User: The target is the Lj965 prophage protein.

Target sequence: MNFLSEQDNKKMIKKAGEFLEGDFHVIINYSGMPLVNLSSPLLDPTGVSGSANVNRAEKTFAHDIDQMGTVQACRSCVKAVVETINSCTDTEHKPLRTILFRRYIKGDFDLWIYQDLNMSRSKYTRLRKQALLEFAQRSESYGQKYDTKGLMPSFS

Starting minibinder: SAVEETKDRIEAGKPDPEDTEADLAEYKEKDPERYGEPIARAEAAEDPEEIIAIMSAAMQKVAADPGDEDPDDITMNLQELLLLMVMLLMEKQQ

The two are predicted to dock like this:
Amino acid sequence: MNFLSEQDNKKMIKKAGEFLEGDFHVIINYSGMPLVNLSSPLLDPTGVSGSANVNRAEKTFAHDIDQMGTVQACRSCVKAVVETINSCTDTEHKPLRTILFRRYIKGDFDLWIYQDLNMSRSKYTRLRKQALLEFAQRSESYGQKYDTKGLMPSFS
Amino acid sequence: SAVEETKDRIEAGKPDPEDTEADLAEYKEKDPERYGEPIARAEAAEDPEEIIAIMSAAMQKVAADPGDEDPDDITMNLQELLLLMVMLLMEKQQ
Repeated sequence: MNFLSEQDNKKMIKKAGEFLEGDFHVIINYSGMPLVNLSSPLLDPTGVSGSANVNRAEKTFAHDIDQMGTVQACRSCVKAVVETINSCTDTEHKPLRTILFRRYIKGDFDLWIYQDLNMSRSKYTRLRKQALLEFAQRSESYGQKYDTKGLMPSFS
Repeated sequence: SAVEETKDRIEAGKPDPEDTEADLAEYKEKDPERYGEPIARAEAAEDPEEIIAIMSAAMQKVAADPGDEDPDDITMNLQELLLLMVMLLMEKQQ
């Protein structure tokens, strides 16, 4: 293993975490998908950065068609993200899928997750970073599988 | 509910006020607007749901845009502070 490989992994982890914490919440809101099937009700939609929930749907018929395209792209992105998470490692010693689902889909605090998994804060932090790396690595395939219109970024 | 989940977590493991405050003091000094302001607003809240909303928004901002910093320590310390604030508010209302 060389230093450049570790730097690339750190960038992938950072980008994936930022996406799942930021833009992904906006994408879920635009997707129209019920949050009850995806995550806990912890997240406040008014606190999302960019506050782009408002589409001003009072616009022309052509704009309504554009909003439909955006909704379909957002739904595709949510499917890609969920399927990427579901493909990740989930064993007793490496519950990476569980960590990703609870943290980024259900919106549970890290504190709640590592307590429930009976692991230390330090071990949990390391495993969550491993989970983000695996998510980032697997996401390329699922981003190609669904037409996300670039909403699911490249994390490399 | 978020309030009920928070109560369950306090019962599972009470936060240590001295450790929590010490861990956060440096962050509040370095960036009072980013860390100090939301903490002060949460400390003034009289409703556990408001505390949870304010602190969750602060944590989300840090996690979504950490800059060059690794956000893990500060977001987890904010989570412990959230538990402490809710615990103290509930004890006060007894």

All structures and outcomes here are computed predictions, not measurements.

What does swapping the binder's R to W at position 9 do?

Model: R9, in helix 1, rests against target W112 and forms a salt bridge with target D116, though it lies near the target's positive R102. The swap is predicted to be harmful, and no reliable binding pose emerges. Tryptophan cannot pair with aspartate as arginine does, which probably outweighs any relief from repulsion.

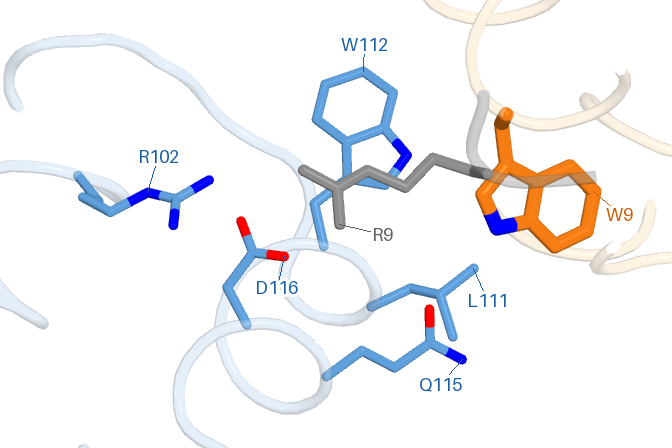
R to W at position 9, with the old side chain gray, the new one orange, and target R102, W112 and D116 blue. The close-ups each come from a single predicted structure, whose polar contacts are dashed; the description keeps to bonds found in a majority of the models.

User: What about E to K at position 5 with D to G at position 73?

Model: Binder E5 touches target W112, while D73, in helix 5, holds target R121 through a salt bridge and a backbone hydrogen bond. This candidate is predicted to be deleterious, with no dependable pose. Glycine removes a charge partner and may loosen the helix, but the charge reversal at position 5 could also contribute.

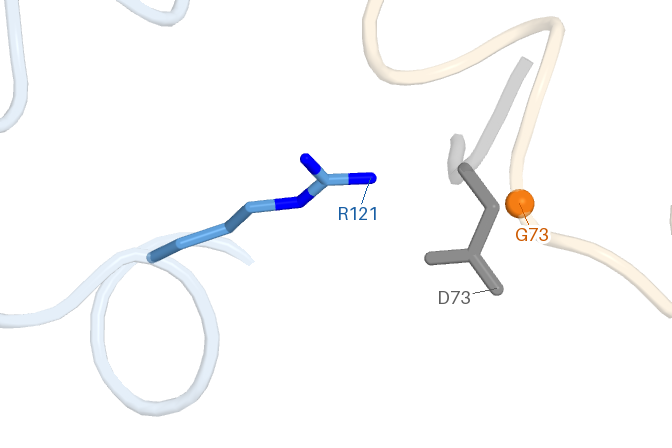
D to G at position 73, overlaid on the earlier pose beside target R121.

User: And Q to L at position 79 with L to W at position 82?

Model: Both helix 5 residues touch target F109. Q79 also contacts target D110 and hydrogen-bonds to the backbone of D110 and L111. Together the swaps are predicted to be harmful, leaving the binder's placement uncertain. Leucine's side chain cannot make those hydrogen bonds, a plausible cause that this pair does not isolate.

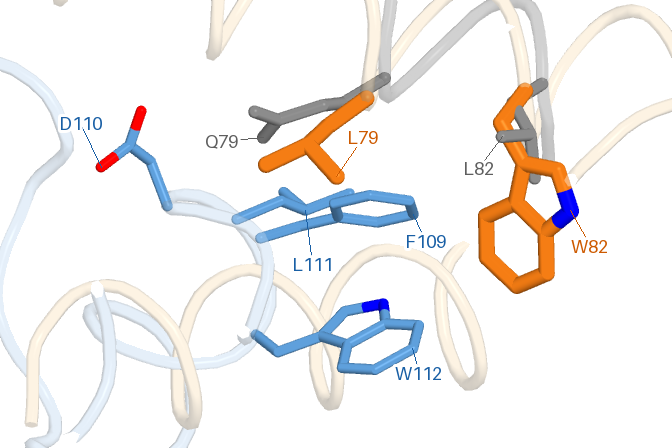
Q to L at position 79 and L to W at position 82, overlaid on the earlier pose near target F109, D110 and L111.

User: Suppose L to W at position 82 comes with D to E at position 72.

Model: Binder L82 touches target F109, and D72, in helix 5, lies against target T125 and forms salt bridges with R128 and K129. The combination is predicted to be neutral, so the start remains the best design so far. W82 still meets F109, while E72 keeps only the K129 bridge. The binder shifts: its D23 and E80 gain hydrogen bonds to target Y114, and helix 4 loses contacts with target F109 and E21. Tryptophan seems tolerable here, pointing to position 79 in the previous candidate.

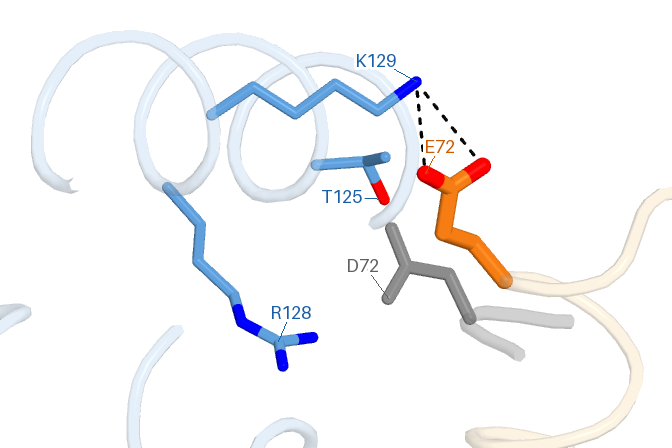
D to E at position 72, with target T125, R128 and K129.

User: How does Q to R at position 79 fare alone?

Model: Binder Q79 hydrogen-bonds to the target backbone at D110 and L111. Replacing it is predicted to be deleterious, and no trustworthy pose results. Arginine can donate hydrogen bonds, but its length and charge probably suit this spot less well than a neutral amide.

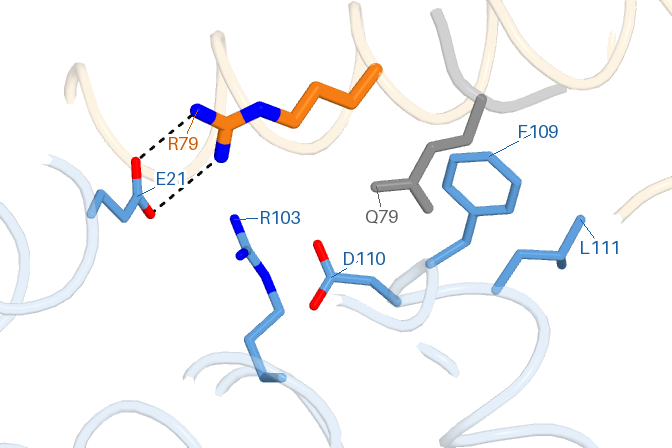
Q to R at position 79, with target R103, F109, D110 and L111.

User: What about R to L at position 9 with D to W at position 73?

Model: Binder R9 pairs with target D116, and binder D73 with target R121. These swaps are predicted to be harmful, with the complex left unresolved. Hydrophobic side chains can form neither salt bridge, and either loss could be responsible.

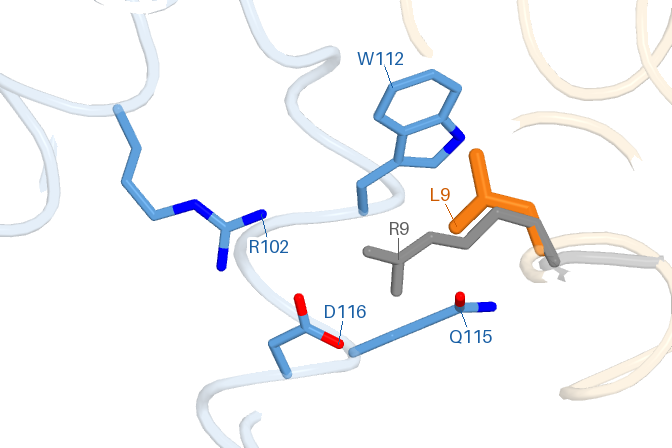
R to L at position 9, overlaid on the earlier pose near target R102, W112 and D116.

User: And Q to T at position 79?

Model: Binder Q79 lies against target F109 and reaches the neighboring backbone. Threonine is predicted to be harmful, again without a reliable pose. It is polar but short and branched, so glutamine's reach and geometry probably matter as well as its polarity.

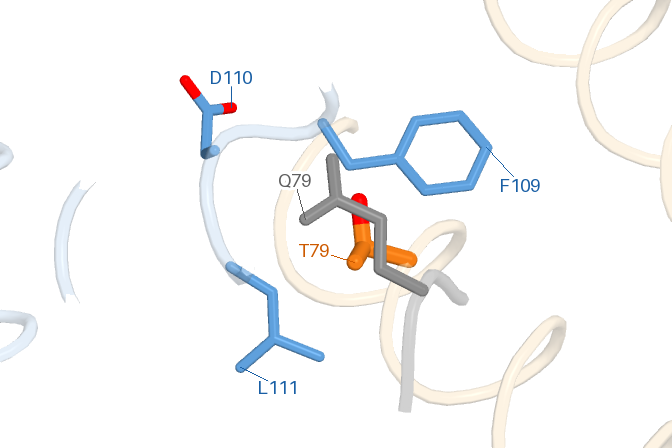
Q to T at position 79, overlaid on the earlier pose near target F109, D110 and L111.

User: What happens with D to N at position 73 and M to R at position 76?

Model: Binder D73 pairs with target R121, and M76, a helical turn away, nestles among target D110, R121 and Y124. The candidate is predicted to be deleterious and cannot be placed with confidence. Removing a negative charge and adding a positive one beside R121 may turn attraction into repulsion.

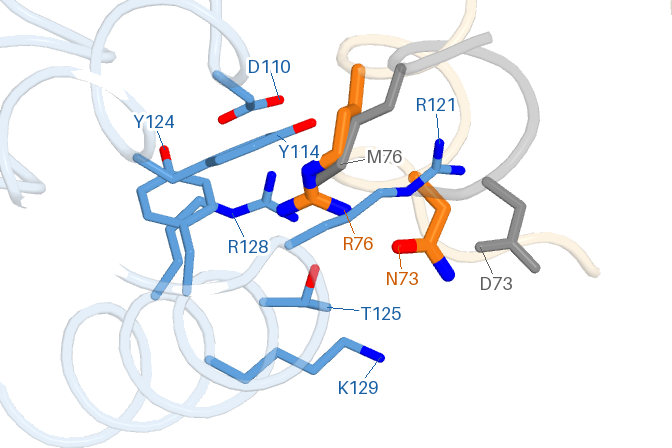
D to N at position 73 and M to R at position 76, overlaid on the earlier pose near target D110, R121 and Y124.

User: How about D to S at position 19 with E to V at position 80?

Model: Binder D19, in helix 2, has no consistent target contact, and E80, in helix 5, only grazes target L111, Y114 and R121. The pair is predicted to be helpful and becomes the best design so far. S19 makes no consistent contact either, but V80 settles against L111. The pose shifts, adding a hydrogen bond from binder D23 to Y114 and losing helix 4 contacts with target F109 and E21. A hydrophobic neighbor plausibly suits L111 better than a charged one, though neither swap is tested alone.

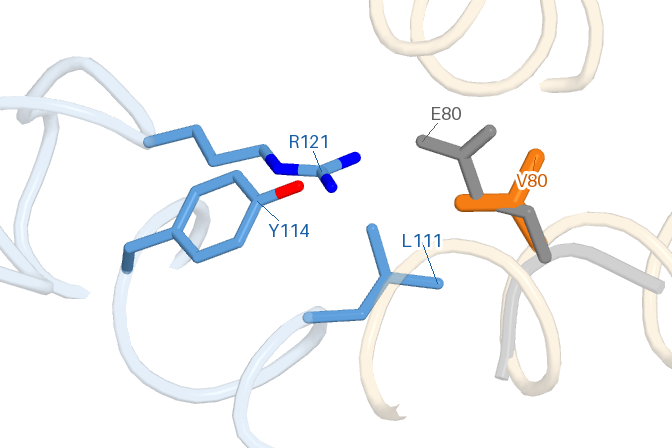
E to V at position 80, with target L111, Y114 and R121.

User: From that design, what about E to F at position 5 with S to T at position 19?

Model: Binder E5 now just brushes target W112, and S19 has no regular partner. This candidate is predicted to be harmful, yielding no dependable pose. Phenylalanine may be too bulky, but such sparse contacts do not explain the result.

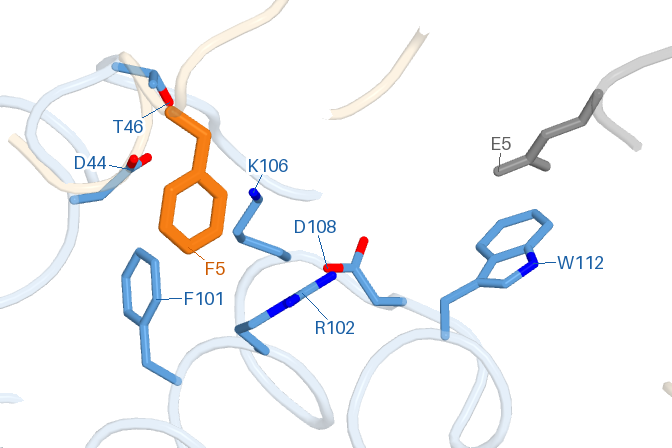
E to F at position 5, overlaid on the earlier pose near target R102, D108 and W112.

User: And D to Y at position 72 with V to I at position 80?

Model: Binder D72 forms salt bridges with target R128 and K129, while V80 touches target L111. The swaps are predicted to be strongly deleterious, and the placement becomes uncertain. Losing the acid beside two positive residues is a likely cause, although isoleucine's extra bulk may contribute.

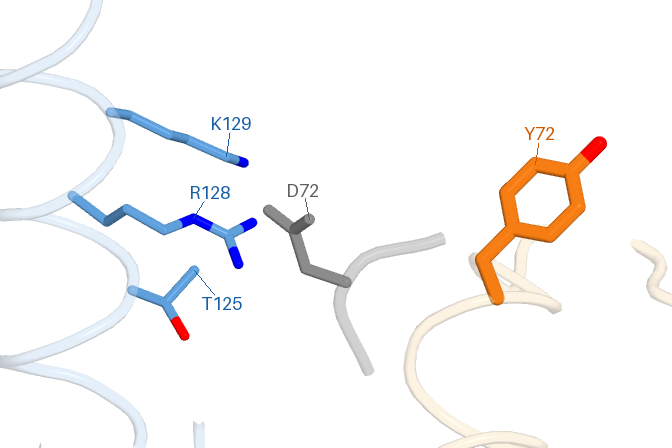
D to Y at position 72, overlaid on the earlier pose near target T125, R128 and K129.

User: What does Y to L at position 27 do?

Model: Binder Y27, in helix 2, makes only glancing contact with target R121. Leucine is predicted to be highly beneficial and is carried forward. It too only grazes R121. Elsewhere, binder T20 gains a hydrogen bond to target Q115, while binder E5 and D72 approach the like-charged target D108 and E21, respectively. The smaller side chain may let helix 2 settle better, but the contacts do not account for so large a gain.

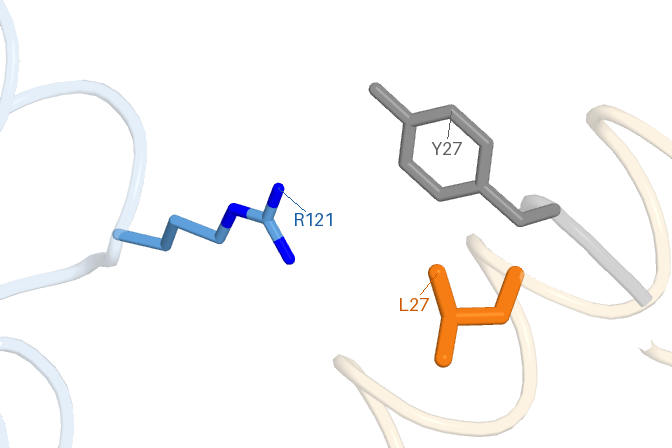
Y to L at position 27, with target R121.

User: What about R to L at position 9 with N to K at position 77?

Model: Binder R9 engages target W112 and D116, and N77, in helix 5, hydrogen-bonds to target R121. Changing both is predicted to be very harmful. The binder adopts a different pose, where neither new residue keeps a target contact. Losing a salt bridge and bringing lysine toward R121 could each undermine the earlier arrangement.

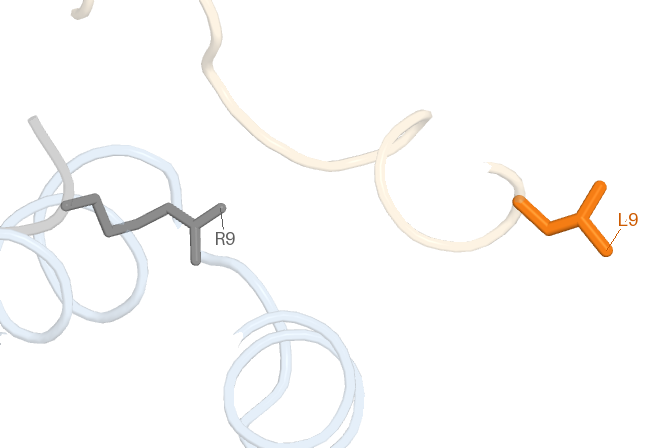
R to L at position 9, with the old binder overlaid on the new pose and no target residue near enough to draw.

User: And D to L at position 23 with N to Q at position 77?

Model: Binder D23, in helix 2, touches and hydrogen-bonds to target Y114, while N77 bonds to target R121. This pair is predicted to be severely deleterious. The binder sits differently, with neither replacement consistently reaching the target. Leucine's side chain cannot hydrogen-bond, and glutamine may put its amide too far out, but their effects cannot be separated.

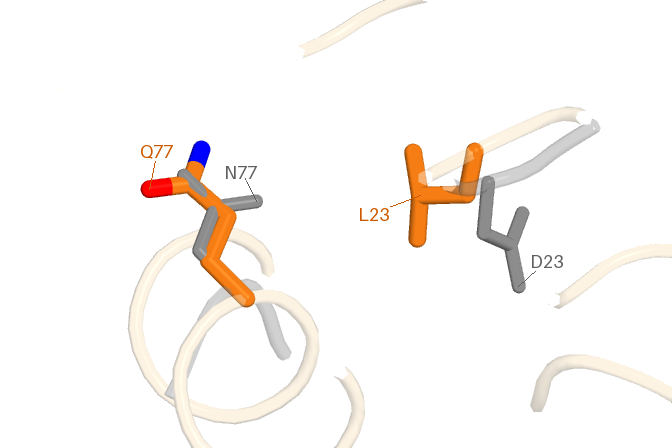
D to L at position 23 and N to Q at position 77, with the old binder overlaid on the new pose and no target residue near enough to draw.

User: How do E to I at position 5 and P to V at position 15 fare?

Model: Binder E5 sits near the target's negative D108, and P15, in a loop, skims target Q115. The candidate is predicted to be beneficial and becomes the best design so far. I5 lightly touches target W112, and V15 still skims Q115. Binder A2 now rests against target F109, and binder D16 against Q115. Relief of charge repulsion, a loop freed from proline, or both may explain the gain.

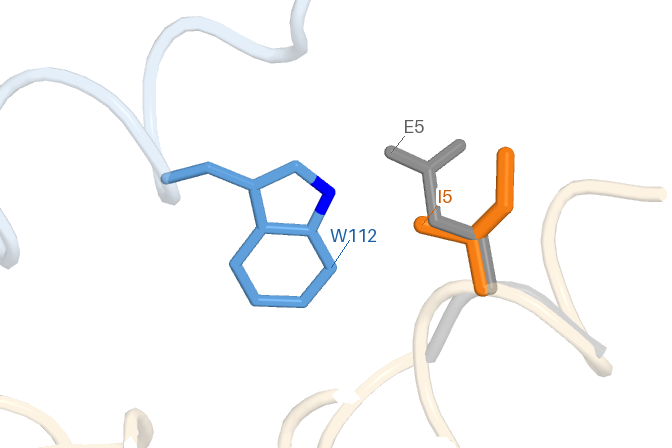
E to I at position 5, with target W112.

User: What about L to V at position 83?

Model: Binder L83, in helix 5, lies against target L111 and W112. Shortening it is predicted to be harmful. V83 reaches only L111. Although binder I5 gains packing against W112, binder T6 loses it, and binder Q79 loses its packing against L111. Leucine's length probably fills this hydrophobic patch better.

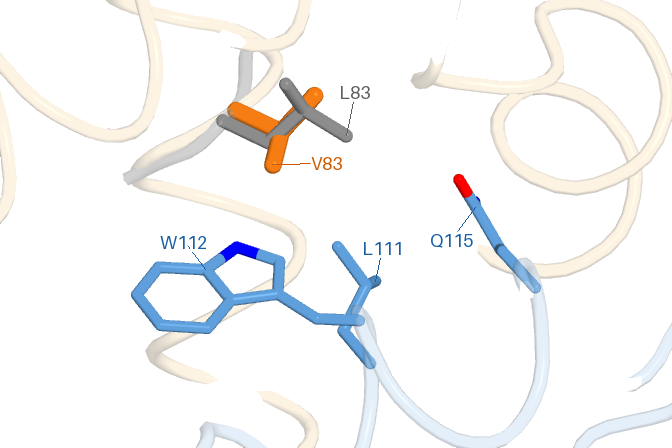
L to V at position 83, with target L111, W112 and Q115.

User: And D to E at position 23 with V to R at position 80?

Model: Binder D23 bonds to target Y114, and V80 now only grazes target L111, Y114 and R121. The combination is predicted to be strongly harmful. E23 preserves the Y114 contacts, but R80 presses against the like-charged R121. Binder D16 loses its hold on target Q115 and binder T6 leaves target W112, while binder R9 and I5 pick up those respective partners. Repulsion between the arginines seems the likeliest cause, though E23 cannot be excluded.

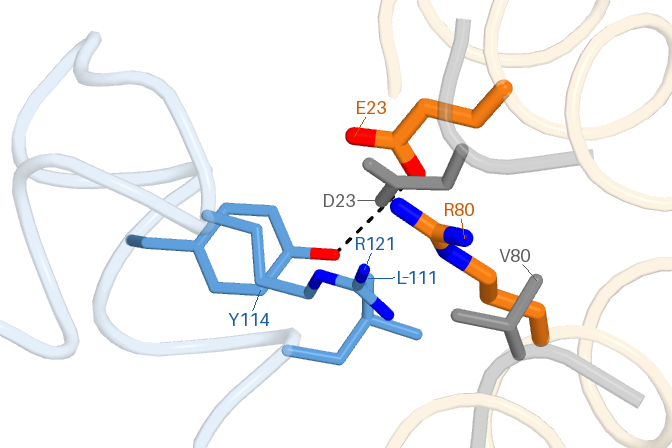
D to E at position 23 and V to R at position 80, with target L111, Y114 and R121.

User: What about A to E at position 2 with D to N at position 16?

Model: Binder A2, in helix 1, touches target F109, and loop residue D16 meets target Q115 through packing and a backbone hydrogen bond. These swaps are predicted to be harmless, with no clear gain, and are not kept. E2 and N16 retain those contacts, perhaps because they depend little on side-chain charge.

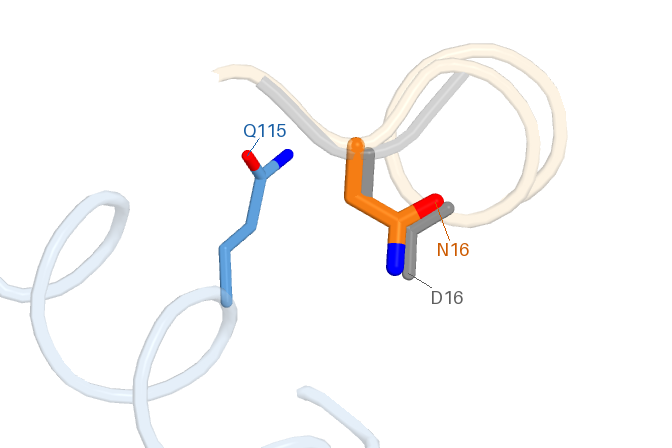
D to N at position 16, with target Q115.

User: Which design is best overall, and what does this target want from a binder?

Model: The best design is: SAVEITKDRIEAGKVDPESTEADLAELKEKDPERYGEPIARAEAAEDPEEIIAIMSAAMQKVAADPGDEDPDDITMNLQVLLLLMVMLLMEKQQ

It carries E to I at position 5, P to V at position 15, D to S at position 19, Y to L at position 27 and E to V at position 80. Together they are predicted to be highly beneficial relative to the start, and the interface is modelled with confidence.

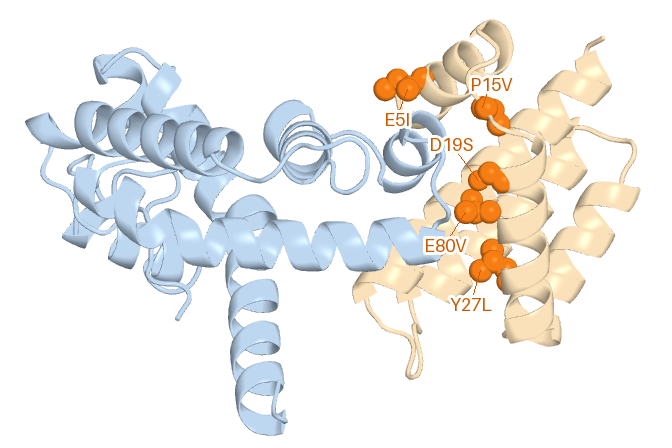
The final complex, with the target pale blue, the binder pale orange, and side chains that differ from the start as orange spheres.

The predictions favor an interface centered on binder helix 5. Its acidic D72 and D73 face target R128 and R121, its N77 offers R121 a short amide, and its M76 fits among target D110, R121 and Y124. Single swaps most directly support glutamine at position 79, bonding to the target backbone, and leucine at position 83, covering target L111 and W112. Position 82 appears to accept leucine or tryptophan against target F109.

Beyond that helix, they favor arginine at position 9 for target W112 and D116, a hydrogen-bonding residue at position 23 for target Y114, and binder D16, S19 and T20 around target Q115. Leucine is strongly preferred to tyrosine at position 27 despite little direct contact. Modest hydrophobic side chains look suitable at positions 5 and 80, though that evidence comes from paired swaps.

The predictions argue against replacing binder Q79 or R9 and against shortening L83. With the same caution about pairs, they also disfavor removing the acids at positions 72 and 73, or adding positive charge at positions 76, 77 or 80, beside target R121.